Student: The target is a YopX protein domain-containing protein from Campylobacter, possibly just one domain of it: MTTQEKIKVMQAYTRGEEIERRSANCEEDEWAFAGLPVWNWEKFEYRIKPKEPKFKVGDEIVCKSSRGIANPEVWCVGSPVIEGIDPDDFINVDDVLWYWEYQDVDGVWERTNARYTKSDLSKEVLGPNERETAMPLYALGFRLPEKIGE

The starting design is an 84-residue minibinder: MSEAERRRREQNFMNAVGQLLMELKAQAASEEEYKQSPPFRDLVEVGWELLAVYMPGITEAMMRDVLERALENPAYIQQFFARQ

Predicted starting complex, target first:
């Protein structure tokens, strides 16, 4: 590592970012958390712990500013790093509150009376056979969960 | 985190600042280049951020004095830290 790269890792440490270490000159070693780095560049390499991408490939996401809008644009993530956008402005469609349509046990299409996330719908509202048919009603728009929307 | 753990982290960090100062000095073509280099300026900022956390009354002038002494004698960081 260059001296400048070492300085950048130390700057991140002072900001409270997590630091990882591995044995120096051993690119095959796994990175491990270093909560109290000894900063021994002869024995170890150090790096800023890579942030997990907020979204993974295949995720469907919506812009938070589209809340309440009929038929909001749904984007499919094509790469872990989405250039040109701030990930904090977006949220997975599974994590927002939709009205849902589903088939009841008699095969009749029904609509939920309130908005639910996919998880809450599956765990607390619909039985197993009904949840397999459930589809969000994009035309009615979504709302943000109170914790996330704040 | 315990006070002993916090003090150990602080000592490790300031020892590393001293080590990087020695690297910069050894790599520089002259003492003026070393003191004026962007990596040196980054180290000054790093030292300020740490000292401001642990010594909230520290002024910029005091911090600059500590770092300038460490530039001339990298062991000064360890000596300064031992006095605290």
């Amino acid at each position: 590592m260059t001296t400048q790269e070492k300085i950048k890792v130390m700057q991140a440490y002072t900001r409270g970012e997590e630091i990882e270490r591995r044995s120096a000159n051993c690119e095959e070693d796994e990175w491990a958390f270093a909560g109290l780095p000894v900063w021994n560049w002869e024995k170890f390499e150090y790096r800023i712990k890579p942030k997990e991408p907020k979204f993974k490939v295949g995720d469907e996401i919506v812009c938070k500013s589209s809340r309440g809008i009929a038929n909001p644009e749904v984007w499919c993530v094509g790469s872990p790093v989405i250039e040109g956008i701030d990930p904090d402005d977006f949220i997975n469609v599974d994590d927002v509150l939709w009205y849902w349509e589903y088939q009841d046990v008699d095969g009749v299409w029904e609509r939920t009376n309130a908005r639910y996330t996919k998880s809450d719908l599956s765990k607390e509202v619909l039985g197993p056979n009904e949840r397999e048919t459930a589809m969000p009603l994009y035309a009615l728009g979504f709302r943000l969960p109170e914790k996330i929307g704040e | 985190m315990s006070e002993a753990e916090r003090r150990r982290r602080e000592q490790n960090f300031m020892n590393a600042v001293g080590q990087l100062l020695m690297e910069l000095k050894a790599q520089a073509a002259s003492e003026e280049e070393y003191k004026q280099s962007p990596p040196f300026r980054d180290l000054v900022e790093v030292g300020w951020e740490l000292l401001a956390v642990y010594m909230p009354g520290i002024t910029e002038a005091m911090m600059r004095d500590v770092l300038e002494r460490a530039l001339e004698n990298p062991a000064y960081i360890q000596q300064f830290f031992a006095r605290q």

What is the site like?

Tutor: The target offers a helical stretch with nonpolar I7 and M10, aromatic Y13, charged K6 and R15, and polar T3, Q4, Q11 and T14. Its loops add G16, E17, P37, V38, W39, W41 and E42. All structures and binding effects here are computed, not measured. Each mutant is compared with the reference, the best design so far.

Student: Imagine the starting binder with R9L and Q19L. How would its affinity compare?

Tutor: Predicted affinity is comparable. Both replacements trade a polar side chain on helix 1 for leucine. Neither design settles into a reliable pose, so there are no contacts to interpret, and the start remains the reference.

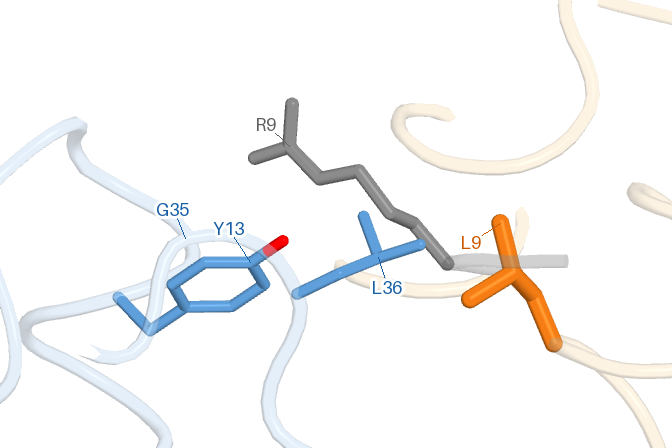
R9L near target Y13, G35 and L36, with the old side chain gray, the new one orange and target residues blue. The close-ups each come from a single predicted structure, whose polar contacts are dashed; the description keeps to bonds found in a majority of the models.

Student: What consequence do L20F and L24S have?

Tutor: Binding is predicted to weaken. One helix 1 leucine becomes a larger aromatic residue and another a small polar one. The binder's placement is still uncertain, so the cause is unclear.

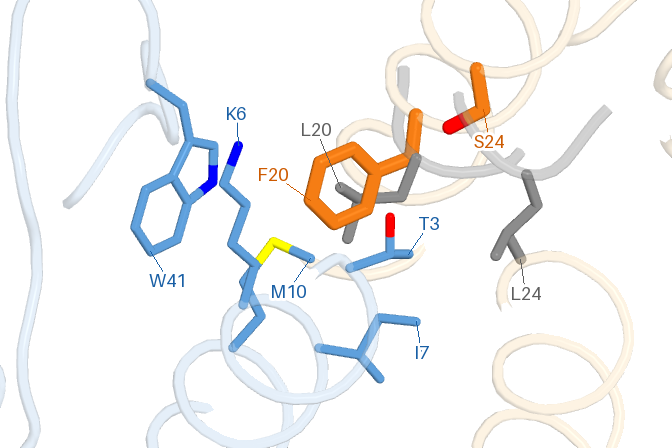
L20F and L24S with target T3, K6, I7, M10 and W41.

Student: What is your best estimate for D42Y?

Tutor: It weakens binding, by this estimate. An acid on helix 3 becomes a bulky ring, but there is no dependable pose to explain the loss.

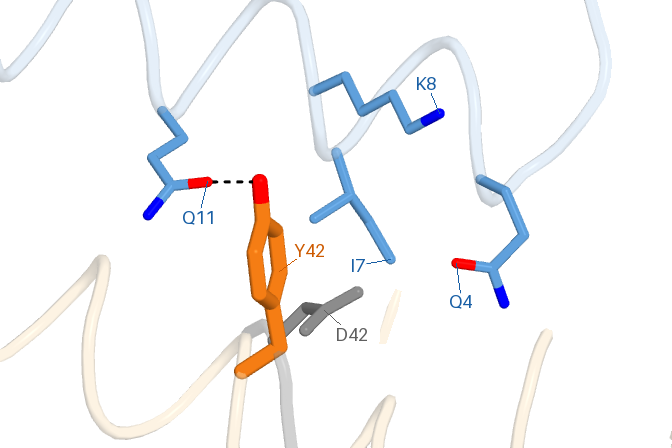
D42Y with target Q4, I7, K8 and Q11.

Student: Suppose the only replacement is A16G. How does affinity compare?

Tutor: Predicted affinity is far higher, and this mutant becomes the reference. The binder now has a defined pose, with G16 on helix 1 just grazing target M10 and W39. Glycine usually costs helix stability, so the likely benefit is room: even alanine's methyl group may keep the helix from seating.

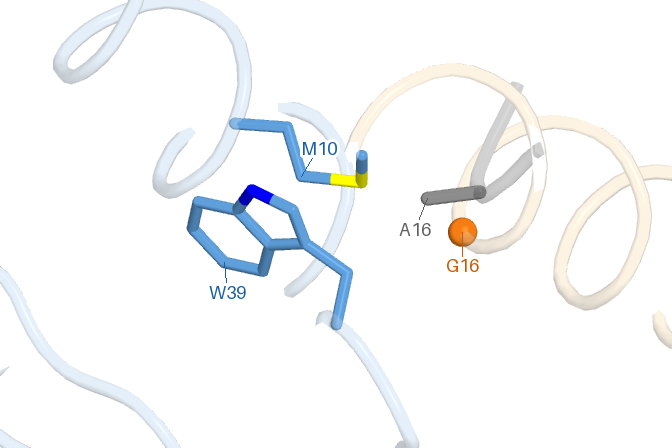
A16G with target M10 and W39.

Student: What do E23W and L24H do to binding?

Tutor: Modelled binding becomes stronger, and both are carried forward. On helix 1, E23 has a hydrogen bond to target T3 and a salt bridge with target K6, whereas W23 lies against target W41 and E42. Residue 24 rests on target T3 either way. The pose shifts too: binder R9 leaves target L36 for hydrogen bonds with Y13 and T14, while binder N12 and F13 lose contact with target V38 and Y13, respectively. This pair alone cannot show which replacement helps.

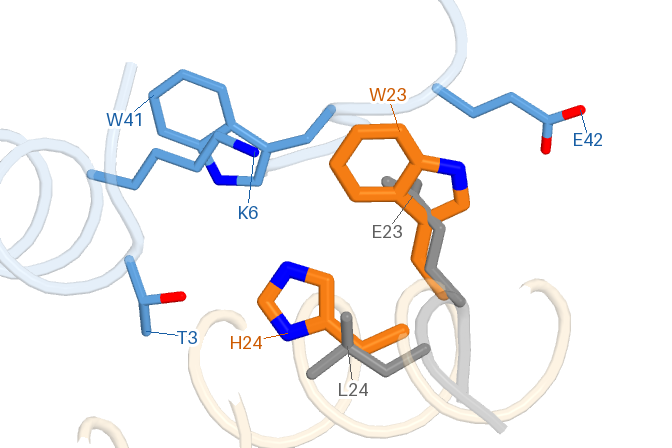
E23W and L24H with target T3, K6, W41 and E42, the old binder laid onto the new pose.

Student: Would you estimate that W23E strengthens, weakens or preserves binding?

Tutor: Strengthens, by this estimate, giving a new reference. The restored glutamate gives up tryptophan's packing and pairs with target K6, which seems to outweigh the like charge of target E42 nearby. Binder H24 gains a hydrogen bond to target T3, though a few contacts elsewhere go. Only L24H now separates this design from the A16G mutant, so histidine earns the credit for the gain over it.

Student: And if that W23 design instead takes M1R?

Tutor: Predicted binding is weaker than in the W23 design. M1, in the binder's terminal loop, brushes target T14, R15 and G16, while arginine finds no lasting contact.

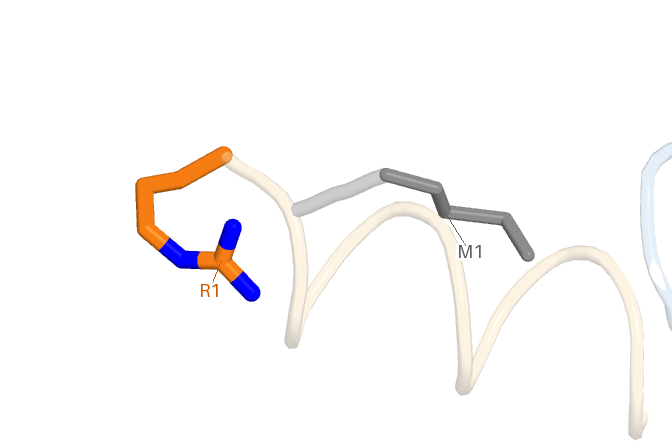
M1R, with the old binder laid onto the new pose and no target residue close enough to draw.

Student: So which design does W23E leave as the reference?

Tutor: The one with M1, G16, E23 and H24.

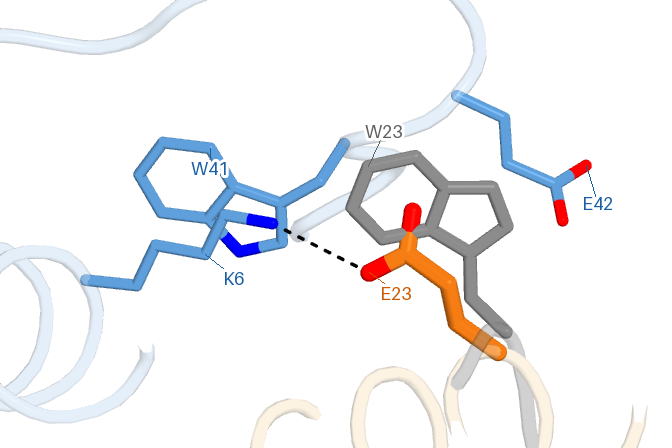
W23E with target K6, W41 and E42.

Student: What consequence do E10Q and N12M have?

Tutor: Binding is predicted to weaken. On helix 1, N12 fits against target Y13 and W39, hydrogen bonding to W39 and the P37 backbone. Methionine touches target Y13, L36 and P37 without those bonds, although binder R8 gains one to Y13. Residue 10 only skims target T14 in either form. Either replacement could be responsible.

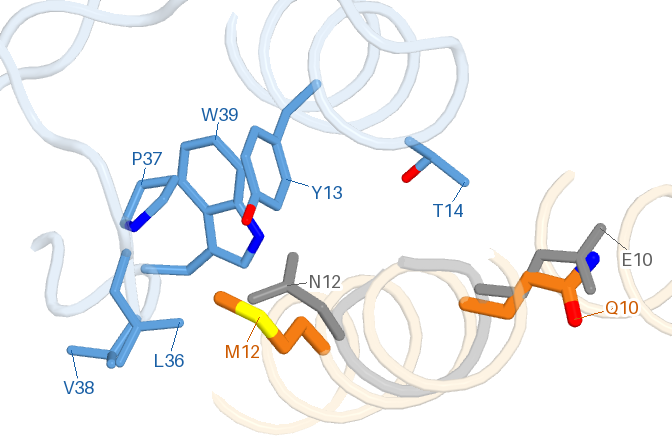
N12M and E10Q with target Y13, T14, L36, P37, V38 and W39.

Student: Your best estimate for F13I with L20M?

Tutor: They weaken binding greatly, by this estimate. On helix 1, F13 covers target M10 and Q11, whereas isoleucine hardly reaches target W39. M20 keeps leucine's contacts with target K6, M10 and W41 and adds I7. The pose shifts, and binder R9 loses its hydrogen bond to the target Y13 backbone. Losing the ring is a plausible cause, but it is not isolated.

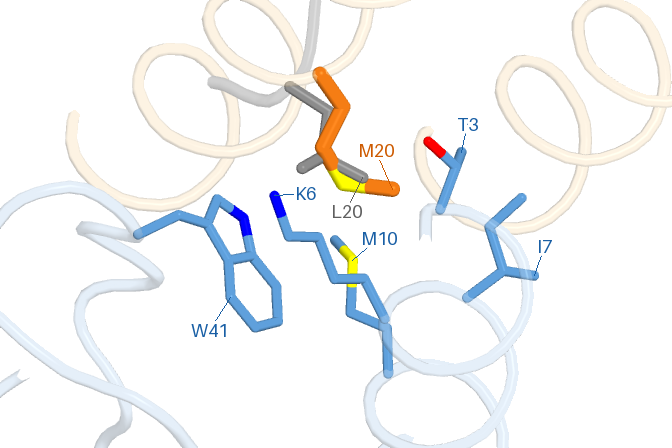
L20M with target T3, K6, I7, M10 and W41.

Student: Imagine N12I alone. How would affinity compare?

Tutor: Predicted affinity is roughly unchanged, so the reference stays. Isoleucine gives up asparagine's hydrogen bonds and lies against target Y13 and L36. Binder V46 gains contact with target Q11, while binder E23 loses its salt bridge. New packing may offset the lost polar contacts.

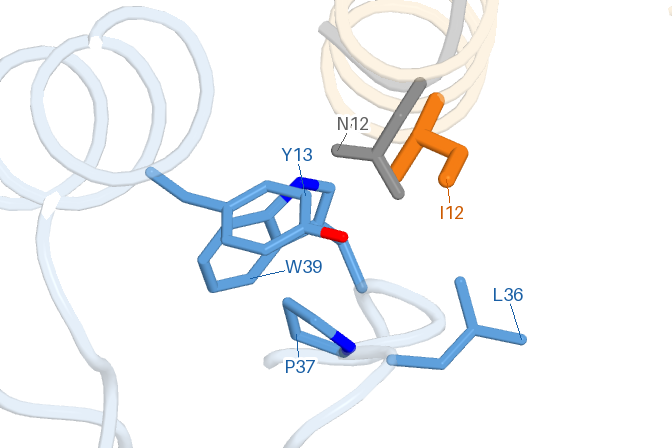
N12I with target Y13, L36, P37 and W39.

Student: What does N12Y do?

Tutor: Computed binding becomes much weaker. Tyrosine lies along target L36, P37 and V38, without asparagine's hydrogen bonds or the target Y13 contact that isoleucine and methionine keep. Binder L20 also loses target M10. The ring may be too large to let helix 1 sit closely.

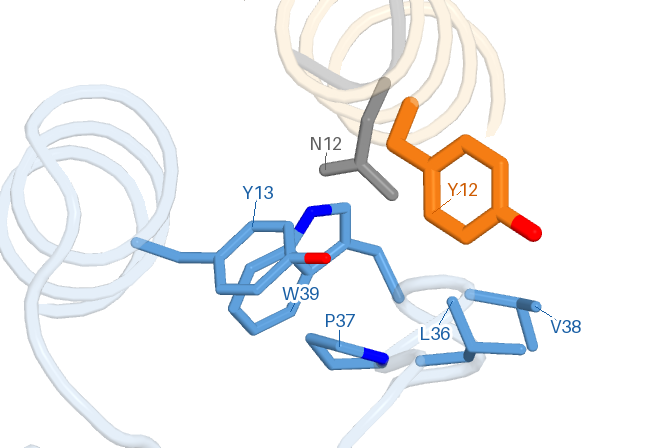
N12Y with target Y13, L36, P37, V38 and W39.

Student: Does G16I strengthen, weaken or preserve binding?

Tutor: It weakens binding sharply, by this estimate. The binder adopts a different pose, with I16 against target R111 instead of near M10 and W39. Together with alanine's poor showing, this suggests there is no room for a side chain here.

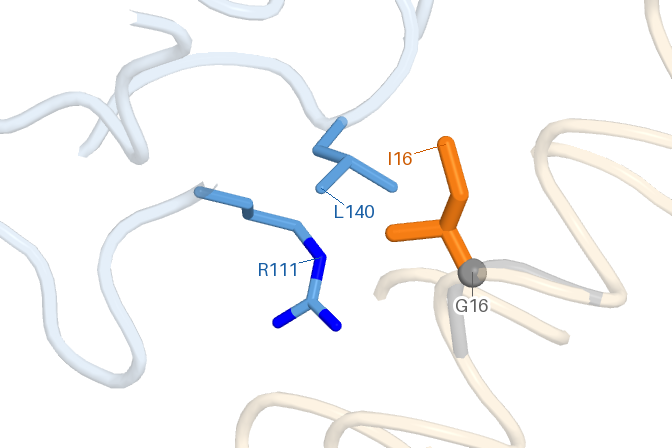
G16I with target R111 and L140, the old binder laid onto the new pose.

Student: Picture a mutant with Y34L and E49R. How does it compare?

Tutor: Its expected affinity is comparable, and neither replacement is kept. Position 34 on helix 2 and position 49 on helix 3 have no persistent target contact before or after, which may explain the tolerance. Binder H24 loses its packing against target T3 without evident cost.

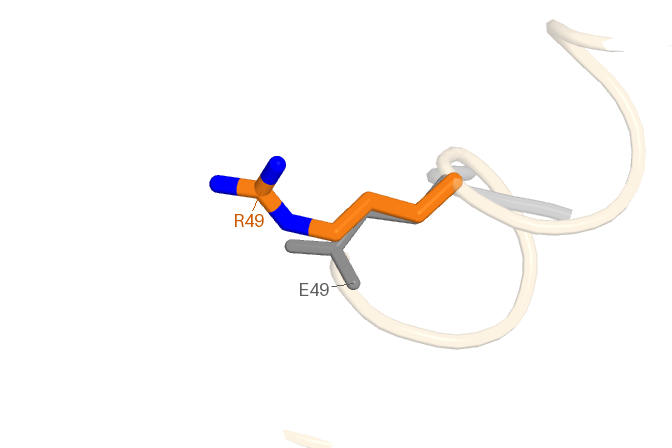
E49R, with no target residue close enough to draw.

Student: What consequence does Q19L have?

Tutor: Essentially none is predicted, so Q19 stays. Both side chains reach from helix 1 to target W39, which suggests that this contact does not need the amide. Binder L20 loses contact with target W41.

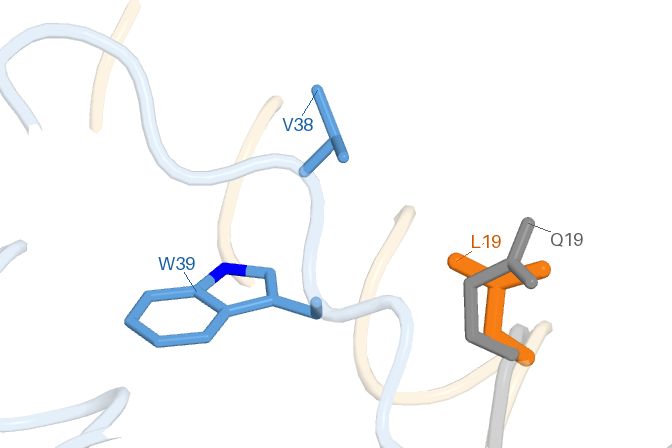
Q19L with target V38 and W39.

Student: What would you estimate for R9L with F13G?

Tutor: Much weaker binding, by this estimate, and no reliable pose remains. In the reference, R9 lies across target Y13, T14 and G16 and hydrogen bonds to the Y13 backbone, while F13 covers target M10 and Q11. Leucine's side chain cannot make that bond, and glycine removes the ring and may loosen helix 1. Their shares of the loss cannot be separated.

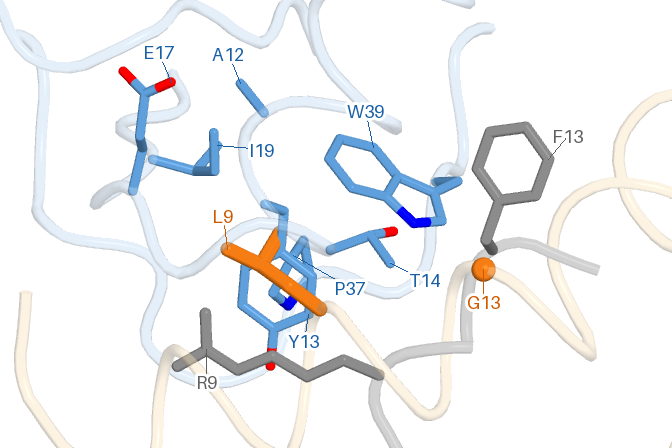
R9L and F13G laid onto the earlier pose, with target residues including Y13, T14 and W39.

Student: Suppose the binder differs only by V46R. How is its affinity?

Tutor: Far lower than the reference's, in the prediction. Both residues reach from helix 3 to target I7, and binder F13 and L50 even gain contacts, so the contacts do not explain it. Placing a long, charged side chain against a nonpolar patch may be costly.

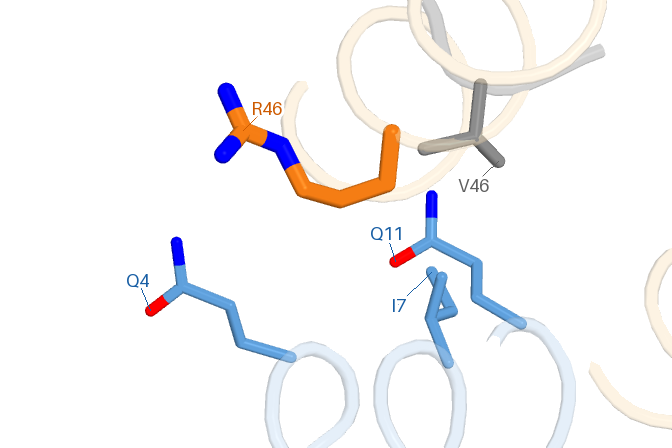
V46R with target Q4, I7 and Q11.

Student: What effect does E10K have?

Tutor: Modelled binding becomes much weaker. Either side chain only grazes target T14, and binder F13 gains contact with target I7, so again the contacts offer little. Reversing the charge might bring repulsion from target R15 or from the binder's own helix 1 arginines.

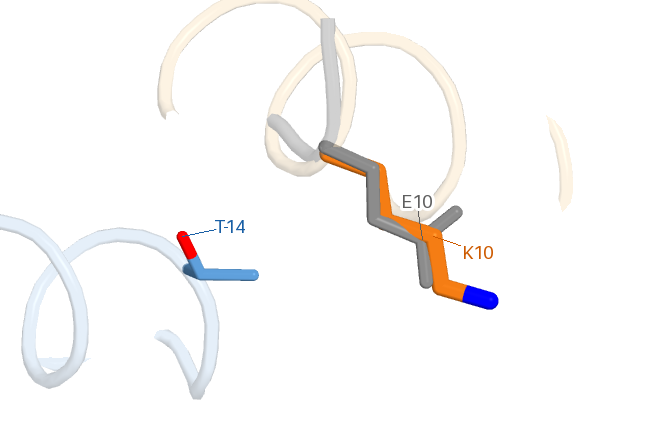
E10K with target T14.

Student: And your estimate for M1S?

Tutor: It weakens binding, by this estimate. Like arginine, serine loses methionine's light touch on target T14, R15 and G16. Two such different replacements faring alike hints that this small contact is useful.

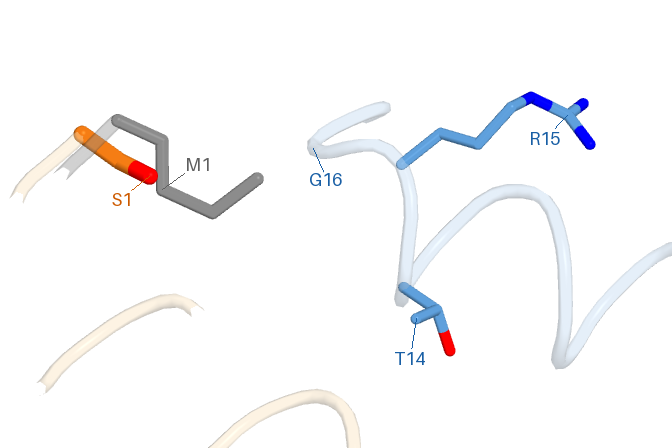
M1S with target T14, R15 and G16.

Student: Which design ranks best overall?

Tutor: The one carrying A16G and L24H, which is predicted to bind far better than the start: MSEAERRRREQNFMNGVGQLLMEHKAQAASEEEYKQSPPFRDLVEVGWELLAVYMPGITEAMMRDVLERALENPAYIQQFFARQ

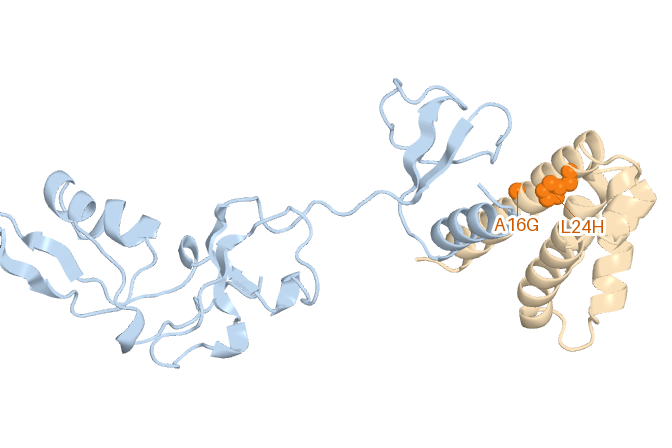
The final complex, with the target pale blue, the binder pale orange and the replacements A16G and L24H as orange spheres.

Student: What does this target want from a binder?

Tutor: The predictions favor a closely seated helix 1, with glycine at position 16 facing target M10 and W39. Around it, binder R9 bonds to the target Y13 backbone, and nonpolar F13 and L20 cover target M10, though those three are only changed in pairs. Binder position 12 accepts asparagine or isoleucine, and position 19 glutamine or leucine. Glutamate is favored at 23 opposite target K6, and histidine at 24 opposite target T3. From helix 3, P39 and D42 meet target T3 and Q4, while nonpolar L43 and V46 cover target I7.

The predictions also favor keeping binder M1 and E10, despite their faint contacts. They argue against alanine or isoleucine at 16, tyrosine at 12, and positive charge at 10 or 46.